# Nanobody substitutions against an Enterococcus XRE family transcriptional regulator

Target sequence: MESNLIHSKLKMKGKNVEWLANEMTAYGQPISASTIYKKLKGEVVFKASDIKLISQLLDFNNEEIMTIFFSELVSKKTHISVERIVMNEKKY

Starting nanobody, numbered sequentially along the chain: EVQLVESGGGLVQAGGSLRLFCAASGFTVSDNEMAWLRQAPGKRREWVALILDDGWTVYADSVKDRFTISRDNAKNTVSLQMNSLKPEDTAIYFCARPSLELPPLWGQGTQVTVSS

Computed backbone of the complex, before any changes:
């Protein structure tokens, strides 16, 4: 999960996690800012309803949804992981 | 014991339609996020469609309005209806169960070939 995109989008909108919790609650999905922080750290999973509502509130397109919430399905690892392994081994 | 098996691939003319099926065993499709991905020769595997456990769907821009992901809870299957097929859709298509906590479960893949 690439939670940095959620943080970046909130900052660009001049908003914070407390705002997101309040908006989600107002849309009928009660949630605390503390719970959202836990979800962003990967300590609690995002539900389908969370993914949908957060994506609507932050205007994520389909590629952003997949990159943020389903990053394990995005094929970045085949290219980037090989380069990272080679670069790390060269450090010594 | 837990597995995904894709079927329904084949050769089809450009502009045609094809329906893929993914049979799941060892878990319930409707309790999980399910996805279709594809890998064309010489290319990276790319996501195609996702269905969330509440039935909400997400599509890659390249297939939007042409492909439809759906599920059949009675048969414990996920399907991909592919319409208006193009040669660029030629690929091995994989069914997957993504997980935020576990490695994704993958099927073996089914070949789709679209001739011009």
């Amino acid at each position: 999960m690439e939670s940095n995109l959620i943080h970046s989008k909130l900052k660009m909108k001049g908003k914070n996690v407390e705002w997101l919790a309040n908006e989600m609650t107002a849309y009928g999905q009660p949630i605390s800012a503390s719970t959202i922080y836990k979800k962003l750290k990967g300590e609690v999973v995002f539900k389908a309803s969370d993914i949908k509502l957060i994506s609507q509130l932050l205007d994520f397109n389909n590629e952003e949804i997949m990159t943020i919430f389903f990053s394990e399905l995005v094929s970045k690892k085949t290219h980037i992981s090989v380069e990272r392994i080679v670069m790390n081994e060269k450090k010594y | 014991e837990v597995q995904l098996v894709e079927s329904g691939g084949g050769l089809v003319q450009a502009g045609g339609s094809l329906r893929l099926f993914c049979a799941a065993s060892g878990f319930t499709v409707s309790d999980n996020e399910m996805a279709w991905l594809r890998q064309a020769p010489g290319k990276r595997r790319e996501w195609v469609a996702l269905i969330l456990d509440d039935g909400w769907t997400v599509y890659a821009d390249s297939v939007k309005d042409r492909f439809t992901i759906s599920r059949d809870n009675a048969k414990n299957t996920v399907s991909l209806q592919m319409n208006s097929l193009k040669p660029e859709d030629t690929a091995i298509y994989f069914c997957a169960r993504p997980s935020l906590e576990l490695p994704p479960l993958w099927g073996q893949g089914t070949q789709v070939t679209v001739s011009s």

All structures here are predicted, and the binding outcomes drawn from them are computed rather than measured.

## Step 1: Leu52 to Val, Asp53 to Asn, Leu100 to Ile

How do these conservative substitutions in CDR2 and CDR3 compare with the starting nanobody?

Prediction: Affinity is about unchanged, so the starting design remains the parent. The shorter Val52 keeps target Ala48 but loses Phe70, while Asn53, like the aspartate, only grazes Ala48. Ile100 loosens the leucine's packing against target Val45.

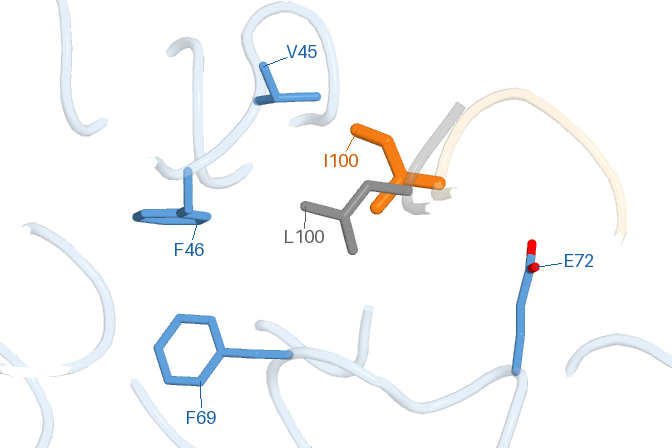
Leu100 to Ile near target Val45 and Glu72, with the old side chain gray, the new one orange and target residues blue. Dashes in these pictures mark polar contacts in a single prediction; the description keeps to bonds found in a majority of the models.

## Step 2: Leu52 to Ile, Tyr59 to Phe

What follows from moving a branch and removing a hydroxyl in CDR2?

Prediction: The pair is predicted to be harmless, with no gain, and the parent stays. Ile52 retains target Ala48 but gives up Phe70. Position 59 hydrogen-bonds to target Asn62 through its backbone, so the bond survives without the hydroxyl.

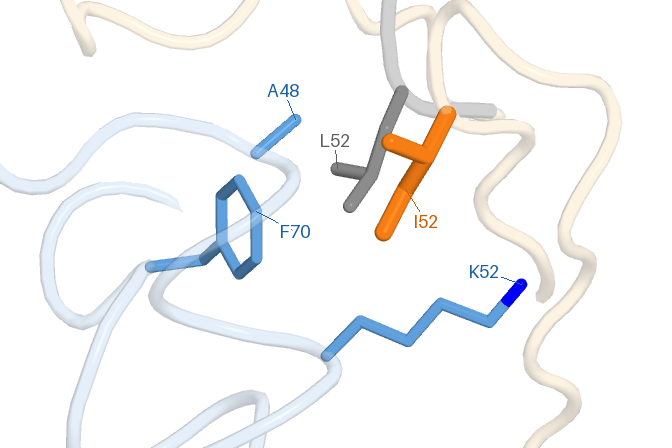
Leu52 to Ile beside target Ala48, Lys52 and Phe70.

## Step 3: Asp54 to Asn, Ser99 to Lys, Leu100 to Val

What happens when CDR2 loses a negative charge and CDR3 gains a positive one and a shorter hydrophobe?

Prediction: The calculation favors this set, which becomes the parent. Position 54 trades its salt bridge with target Lys52 for packing on Ala48. The long Lys99 keeps the backbone hydrogen bond to target Glu72, adds a hydrogen bond to the Phe69 backbone and lies against Phe70. Val100 loses target Val45. The new contacts may outweigh the losses, but no single substitution can be credited.

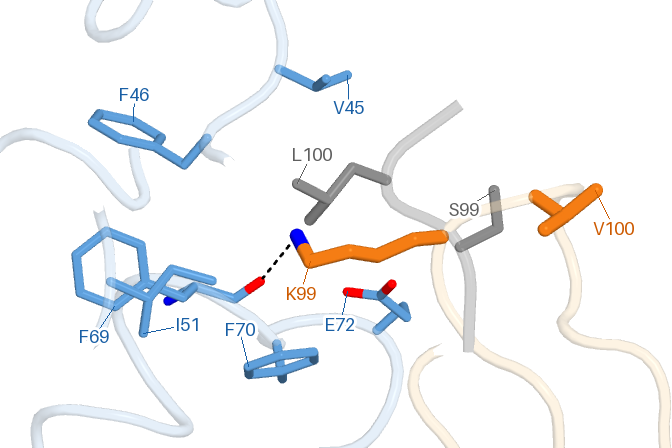
Ser99 to Lys and Leu100 to Val with target Val45, Phe69, Phe70 and Glu72.

## Step 4: Asp53 to Glu, Trp56 to Phe

How does CDR2 respond to a longer acid and a smaller aromatic ring?

Prediction: Computed affinity barely moves, and the parent is kept. Glu53 packs against target Ala48, which the aspartate only brushed. Phe56 holds target Lys52 and Ile65 but lacks the tryptophan's reach to Ile51. These changes may offset each other.

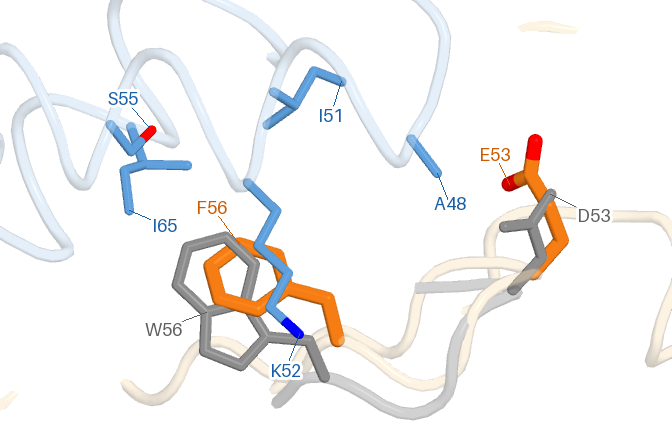
Trp56 to Phe and Asp53 to Glu with target Ala48, Ile51, Lys52 and Ile65.

## Step 5: Ala35 to Val, Asn54 to Phe

What does extra hydrophobic bulk do in CDR1 and CDR2?

Prediction: These substitutions are expected to reduce affinity and are dropped. Val35 packs on target Leu73, previously just within reach, and Phe54 adds target Ser49 to Ala48. However, binder Leu37 loses target Leu73, binder Leu52 loses Ile51, and binder Arg45 loses its backbone hydrogen bond to Ser75. The added bulk may unseat existing contacts.

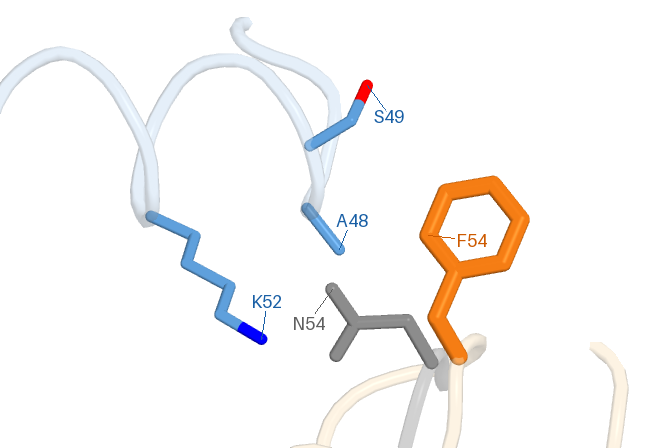
Asn54 to Phe beside target Ala48, Ser49 and Lys52.

## Step 6: Gly55 to Asp, Pro104 to Ile

What comes of replacing a CDR2 glycine and a CDR3 proline?

Prediction: Predicted affinity is higher, and both substitutions pass into the new parent. Pro104 packed on target Glu72, whereas Ile104 also covers Leu73, a natural partner for an aliphatic side chain. Position 55 makes no lasting contact before or after. The binder shifts, bringing its Val100 onto target Val45 and undoing the hydrogen bonds and packing of its Lys99. Ile104 is a plausible contributor, though it is not tested alone.

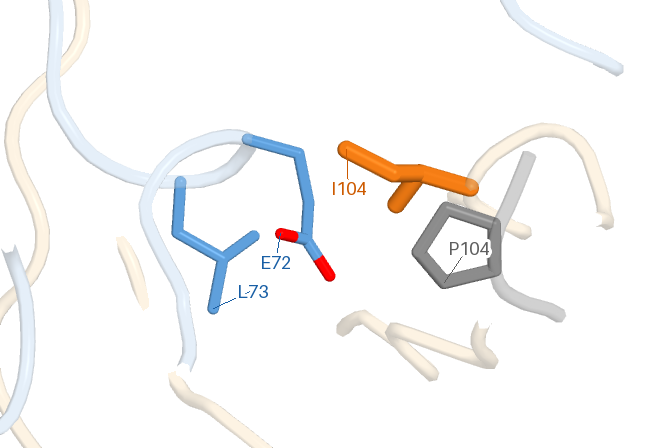
Pro104 to Ile beside target Glu72 and Leu73.

## Step 7: Leu52 to Val

What does shortening this CDR2 side chain do on its own?

Prediction: Valine is disfavored by the calculation, so leucine stays. In this parent, Leu52 spans target Ala48, Ile51 and Phe70, while valine reaches only Ala48. Binder Asn54 also slips off Ala48. Valine was tolerated in step 1, perhaps because the starting leucine had no Ile51 contact to lose, or because the accompanying substitutions compensated.

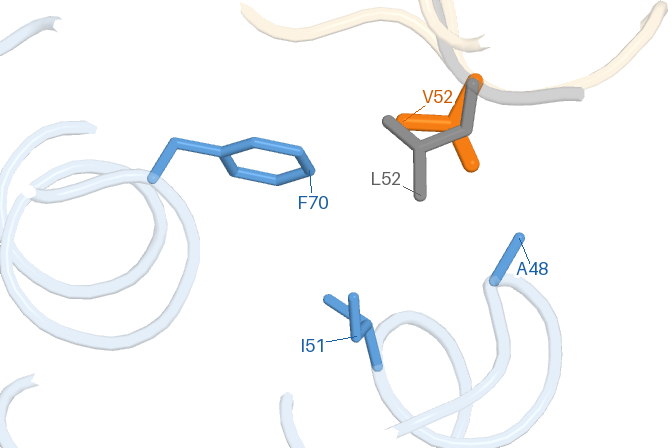
Leu52 to Val with target Ala48, Ile51 and Phe70.

## Step 8: Leu50 to Val, Leu52 to Val, Leu102 to Pro

How does the binder fare with shorter CDR2 side chains and a proline in CDR3?

Prediction: Predicted affinity is lower, and the parent stands. Val50 still meets target Met66 and Phe70, and position 102 stays clear of the target. Val52 holds target Ala48 and Phe70 but again misses Ile51, consistent with a need for reach here. The binder also moves, pulling its Val100 off target Val45.

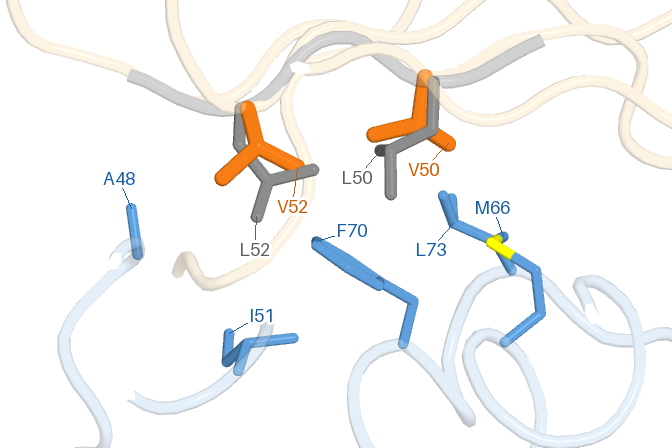
Leu52 to Val and Leu50 to Val with target Ala48, Ile51, Met66 and Phe70.

## Step 9: Asn54 to Asp

What is the effect of restoring the original CDR2 charge?

Prediction: The reversal is predicted to be harmful and is discarded. Asn54 packed against target Ala48, but Asp54 only skims Ala48, Ser49 and Lys52, without recovering the salt bridge. An unpaired charge near the interface may be costly. As the binder shifts, its Leu52 loses target Ile51 and its Arg45 loses the backbone bond to target Ser75.

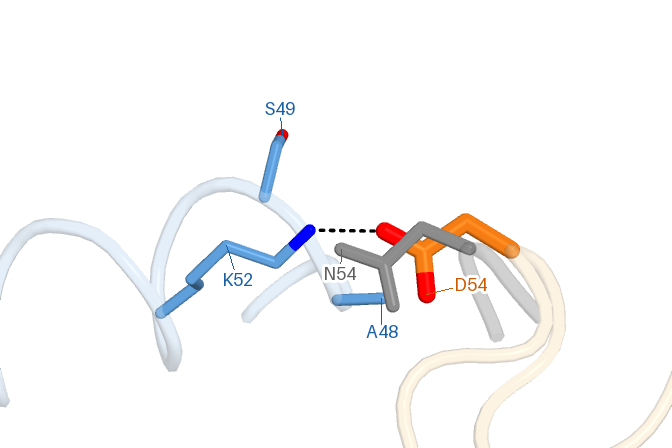
Asn54 to Asp near target Ala48, Ser49 and Lys52.

## Step 10: Asn54 to Asp, Pro98 to Ala, Val100 to Leu

How does that aspartate behave alongside a reshaped CDR3?

Prediction: The calculation disfavors the combination, leaving the parent in place. Ala98 keeps target Leu73, and Leu100 extends from target Val45 to Phe46 and Phe70. Yet Asp54 again gives up packing on target Ala48, with the same losses at Ile51 and Ser75 as in step 9. The aspartate could therefore account for the decline.

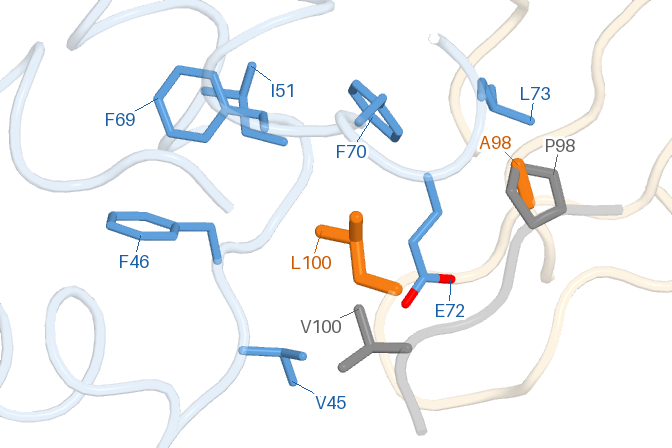
Val100 to Leu and Pro98 to Ala with target Val45, Phe46, Phe70 and Leu73.

## Step 11: Leu52 to Phe

What does an aromatic ring do at this CDR2 position?

Prediction: Phenylalanine is expected to enhance affinity, and this design becomes the parent. It meets the same target residues as leucine, Ala48, Ile51 and Phe70, but its broad ring probably fills that hydrophobic patch better. The binder resettles, with framework Trp47 hydrogen-bonding to target Glu63 and framework Trp106 packing on target Leu73. Losses include the bond to target Ser75 and the packing of binder Asn54 on Ala48.

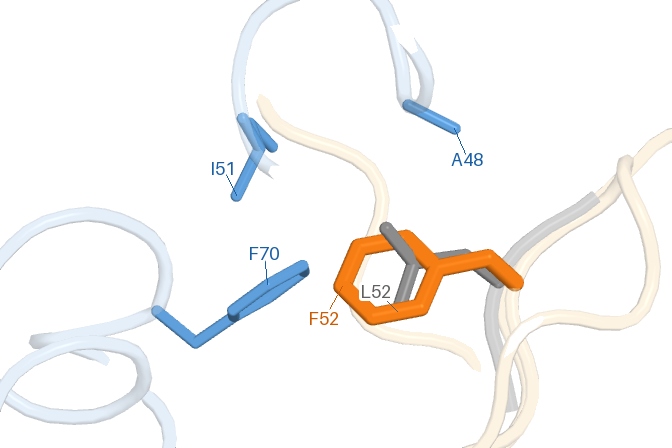
Leu52 to Phe with target Ala48, Ile51 and Phe70.

## Step 12: Asn54 to Asp, Ile104 to Ala

What happens with an acid in CDR2 and a trimmed side chain in CDR3?

Prediction: Predicted affinity is far lower, and neither substitution is kept. The binder repositions, and Ala104 merely grazes target Val82 where isoleucine covered Glu72 and Leu73. Asp54 trades faint contact with target Ala48 and Ser49 for faint contact with Lys52. Lost hydrophobic packing probably compounds the aspartate's cost.

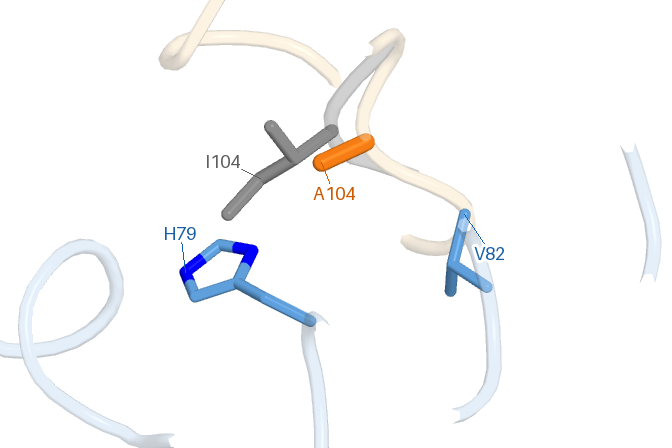
Ile104 to Ala near target His79 and Val82, with the old binder laid onto the new pose.

## Step 13: Val58 to Thr, Pro98 to Arg

How do polar replacements for nonpolar residues in CDR2 and CDR3 fare?

Prediction: They are strongly disfavored by the calculation, so the parent remains. Thr58 hydrogen-bonds to target Asn62, where valine packed. Arg98 keeps target Phe70, forms a salt bridge with Glu72 and bonds to the Phe69 backbone, but abandons Leu73. Binder Trp47 loses its bond to target Glu63. The new polar contacts may not repay the lost interactions and the cost of shedding water.

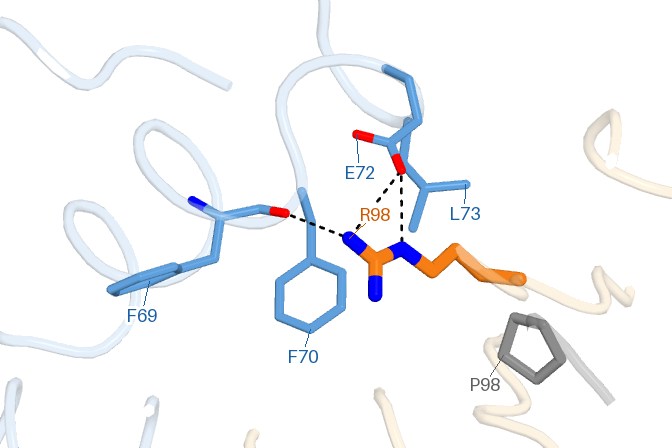
Pro98 to Arg with target Phe69, Phe70, Glu72 and Leu73.

## Step 14: Asn54 to Ser, Pro98 to Ala, Ile104 to Tyr

What results from shrinking positions 54 and 98 while making CDR3 position 104 aromatic?

Prediction: The set is expected to reduce affinity sharply and is not adopted. Ser54 drifts clear of the target, and Ala98 keeps target Leu73 but loses Phe70. Tyr104 still covers target Glu72 and Leu73, though its bulk may drive the accompanying shift. Binder Trp106 leaves Leu73, and binder Asp61 approaches the like-charged target Glu63.

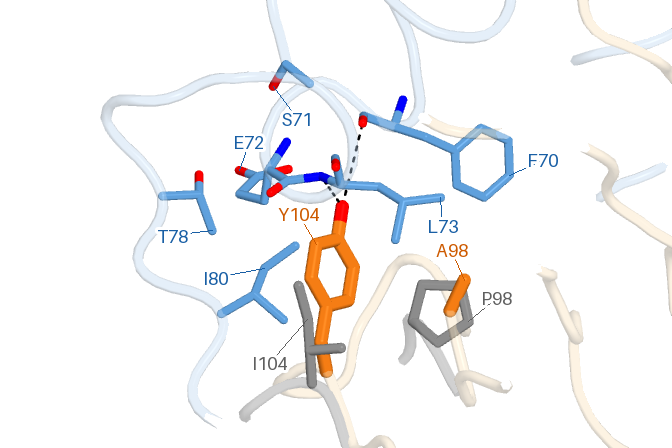
Ile104 to Tyr and Pro98 to Ala near target Phe70, Glu72 and Leu73, with the old binder laid onto the new pose.

## Step 15: Asp53 to Ser, Pro98 to Ala, Glu101 to Ser

What happens when small residues replace two loop acids and the CDR3 proline?

Prediction: The set is predicted to be harmless but no better, and the parent is retained. Like the acids before them, Ser53 and Ser101 only brush target Ala48 and Val45, respectively. Ala98 preserves packing on target Phe70 and Leu73, suggesting that alanine alone does not explain step 14.

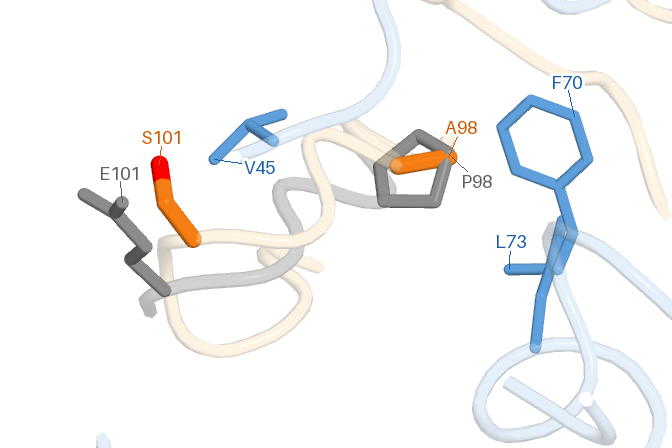
Pro98 to Ala and Glu101 to Ser with target Val45, Phe70 and Leu73.

## Step 16: Phe52 to Arg, Asn54 to Leu, Ala96 to Gly

How does the binder respond to a new charge and hydrophobe in CDR2, plus a glycine in CDR3?

Prediction: The calculation heavily disfavors this design, and the parent is unchanged. No reliable binding arrangement emerges, so new contacts cannot be assigned. Phe52 had covered target Ala48, Ile51 and Phe70, while Asn54 and Ala96 lay at the fringe. A charge facing that hydrophobic patch is a likely, but unisolated, cause.

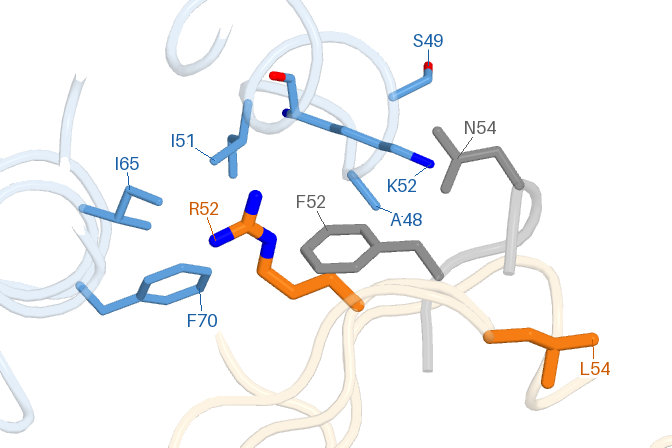
Phe52 to Arg and Asn54 to Leu near target Ala48, Ser49, Ile51 and Phe70.

## The final design

The best design comes from step 11 and carries Leu52 to Phe, Asp54 to Asn, Gly55 to Asp, Ser99 to Lys, Leu100 to Val and Pro104 to Ile. Its predicted affinity is far higher than the starting nanobody's, and its interface is modelled with confidence.

Final sequence: EVQLVESGGGLVQAGGSLRLFCAASGFTVSDNEMAWLRQAPGKRREWVALIFDNDWTVYADSVKDRFTISRDNAKNTVSLQMNSLKPEDTAIYFCARPKVELPILWGQGTQVTVSS

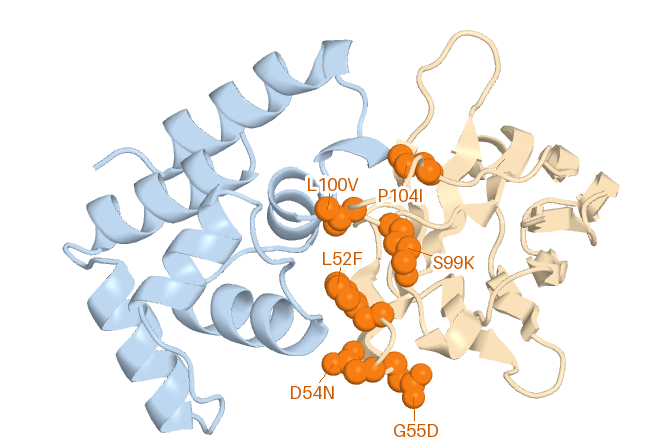
The final complex, with the target pale blue, the binder pale orange and side chains that differ from the start as orange spheres.

## What this target wants from a binder

The predictions favor hydrophobic coverage of the target's helical surface and neighboring Phe70. Binder position 52 does best with phenylalanine across target Ala48, Ile51 and Phe70. Position 104 suits isoleucine against target Glu72 and Leu73, and position 98 suits a compact nonpolar residue, proline or alanine, against Phe70 and Leu73.

Around these, binder Trp47, Leu50, Trp56, Val58 and the Tyr59 backbone engage target Asn62, Glu63, Ile65 and Met66. Binder Leu37 and Trp106 flank target Leu73, and binder Val100 covers target Val45. Peripheral binder positions 53 and 101 appear tolerant.

In the later parents, the predictions argue against valine at binder position 52 and against aspartate in place of neutral Asn54. Arginine at 52 or 98 and alanine or tyrosine at 104 also look risky, although each appears only in combination. Preserving nonpolar packing is generally favored over trading it for hydrogen bonds or salt bridges.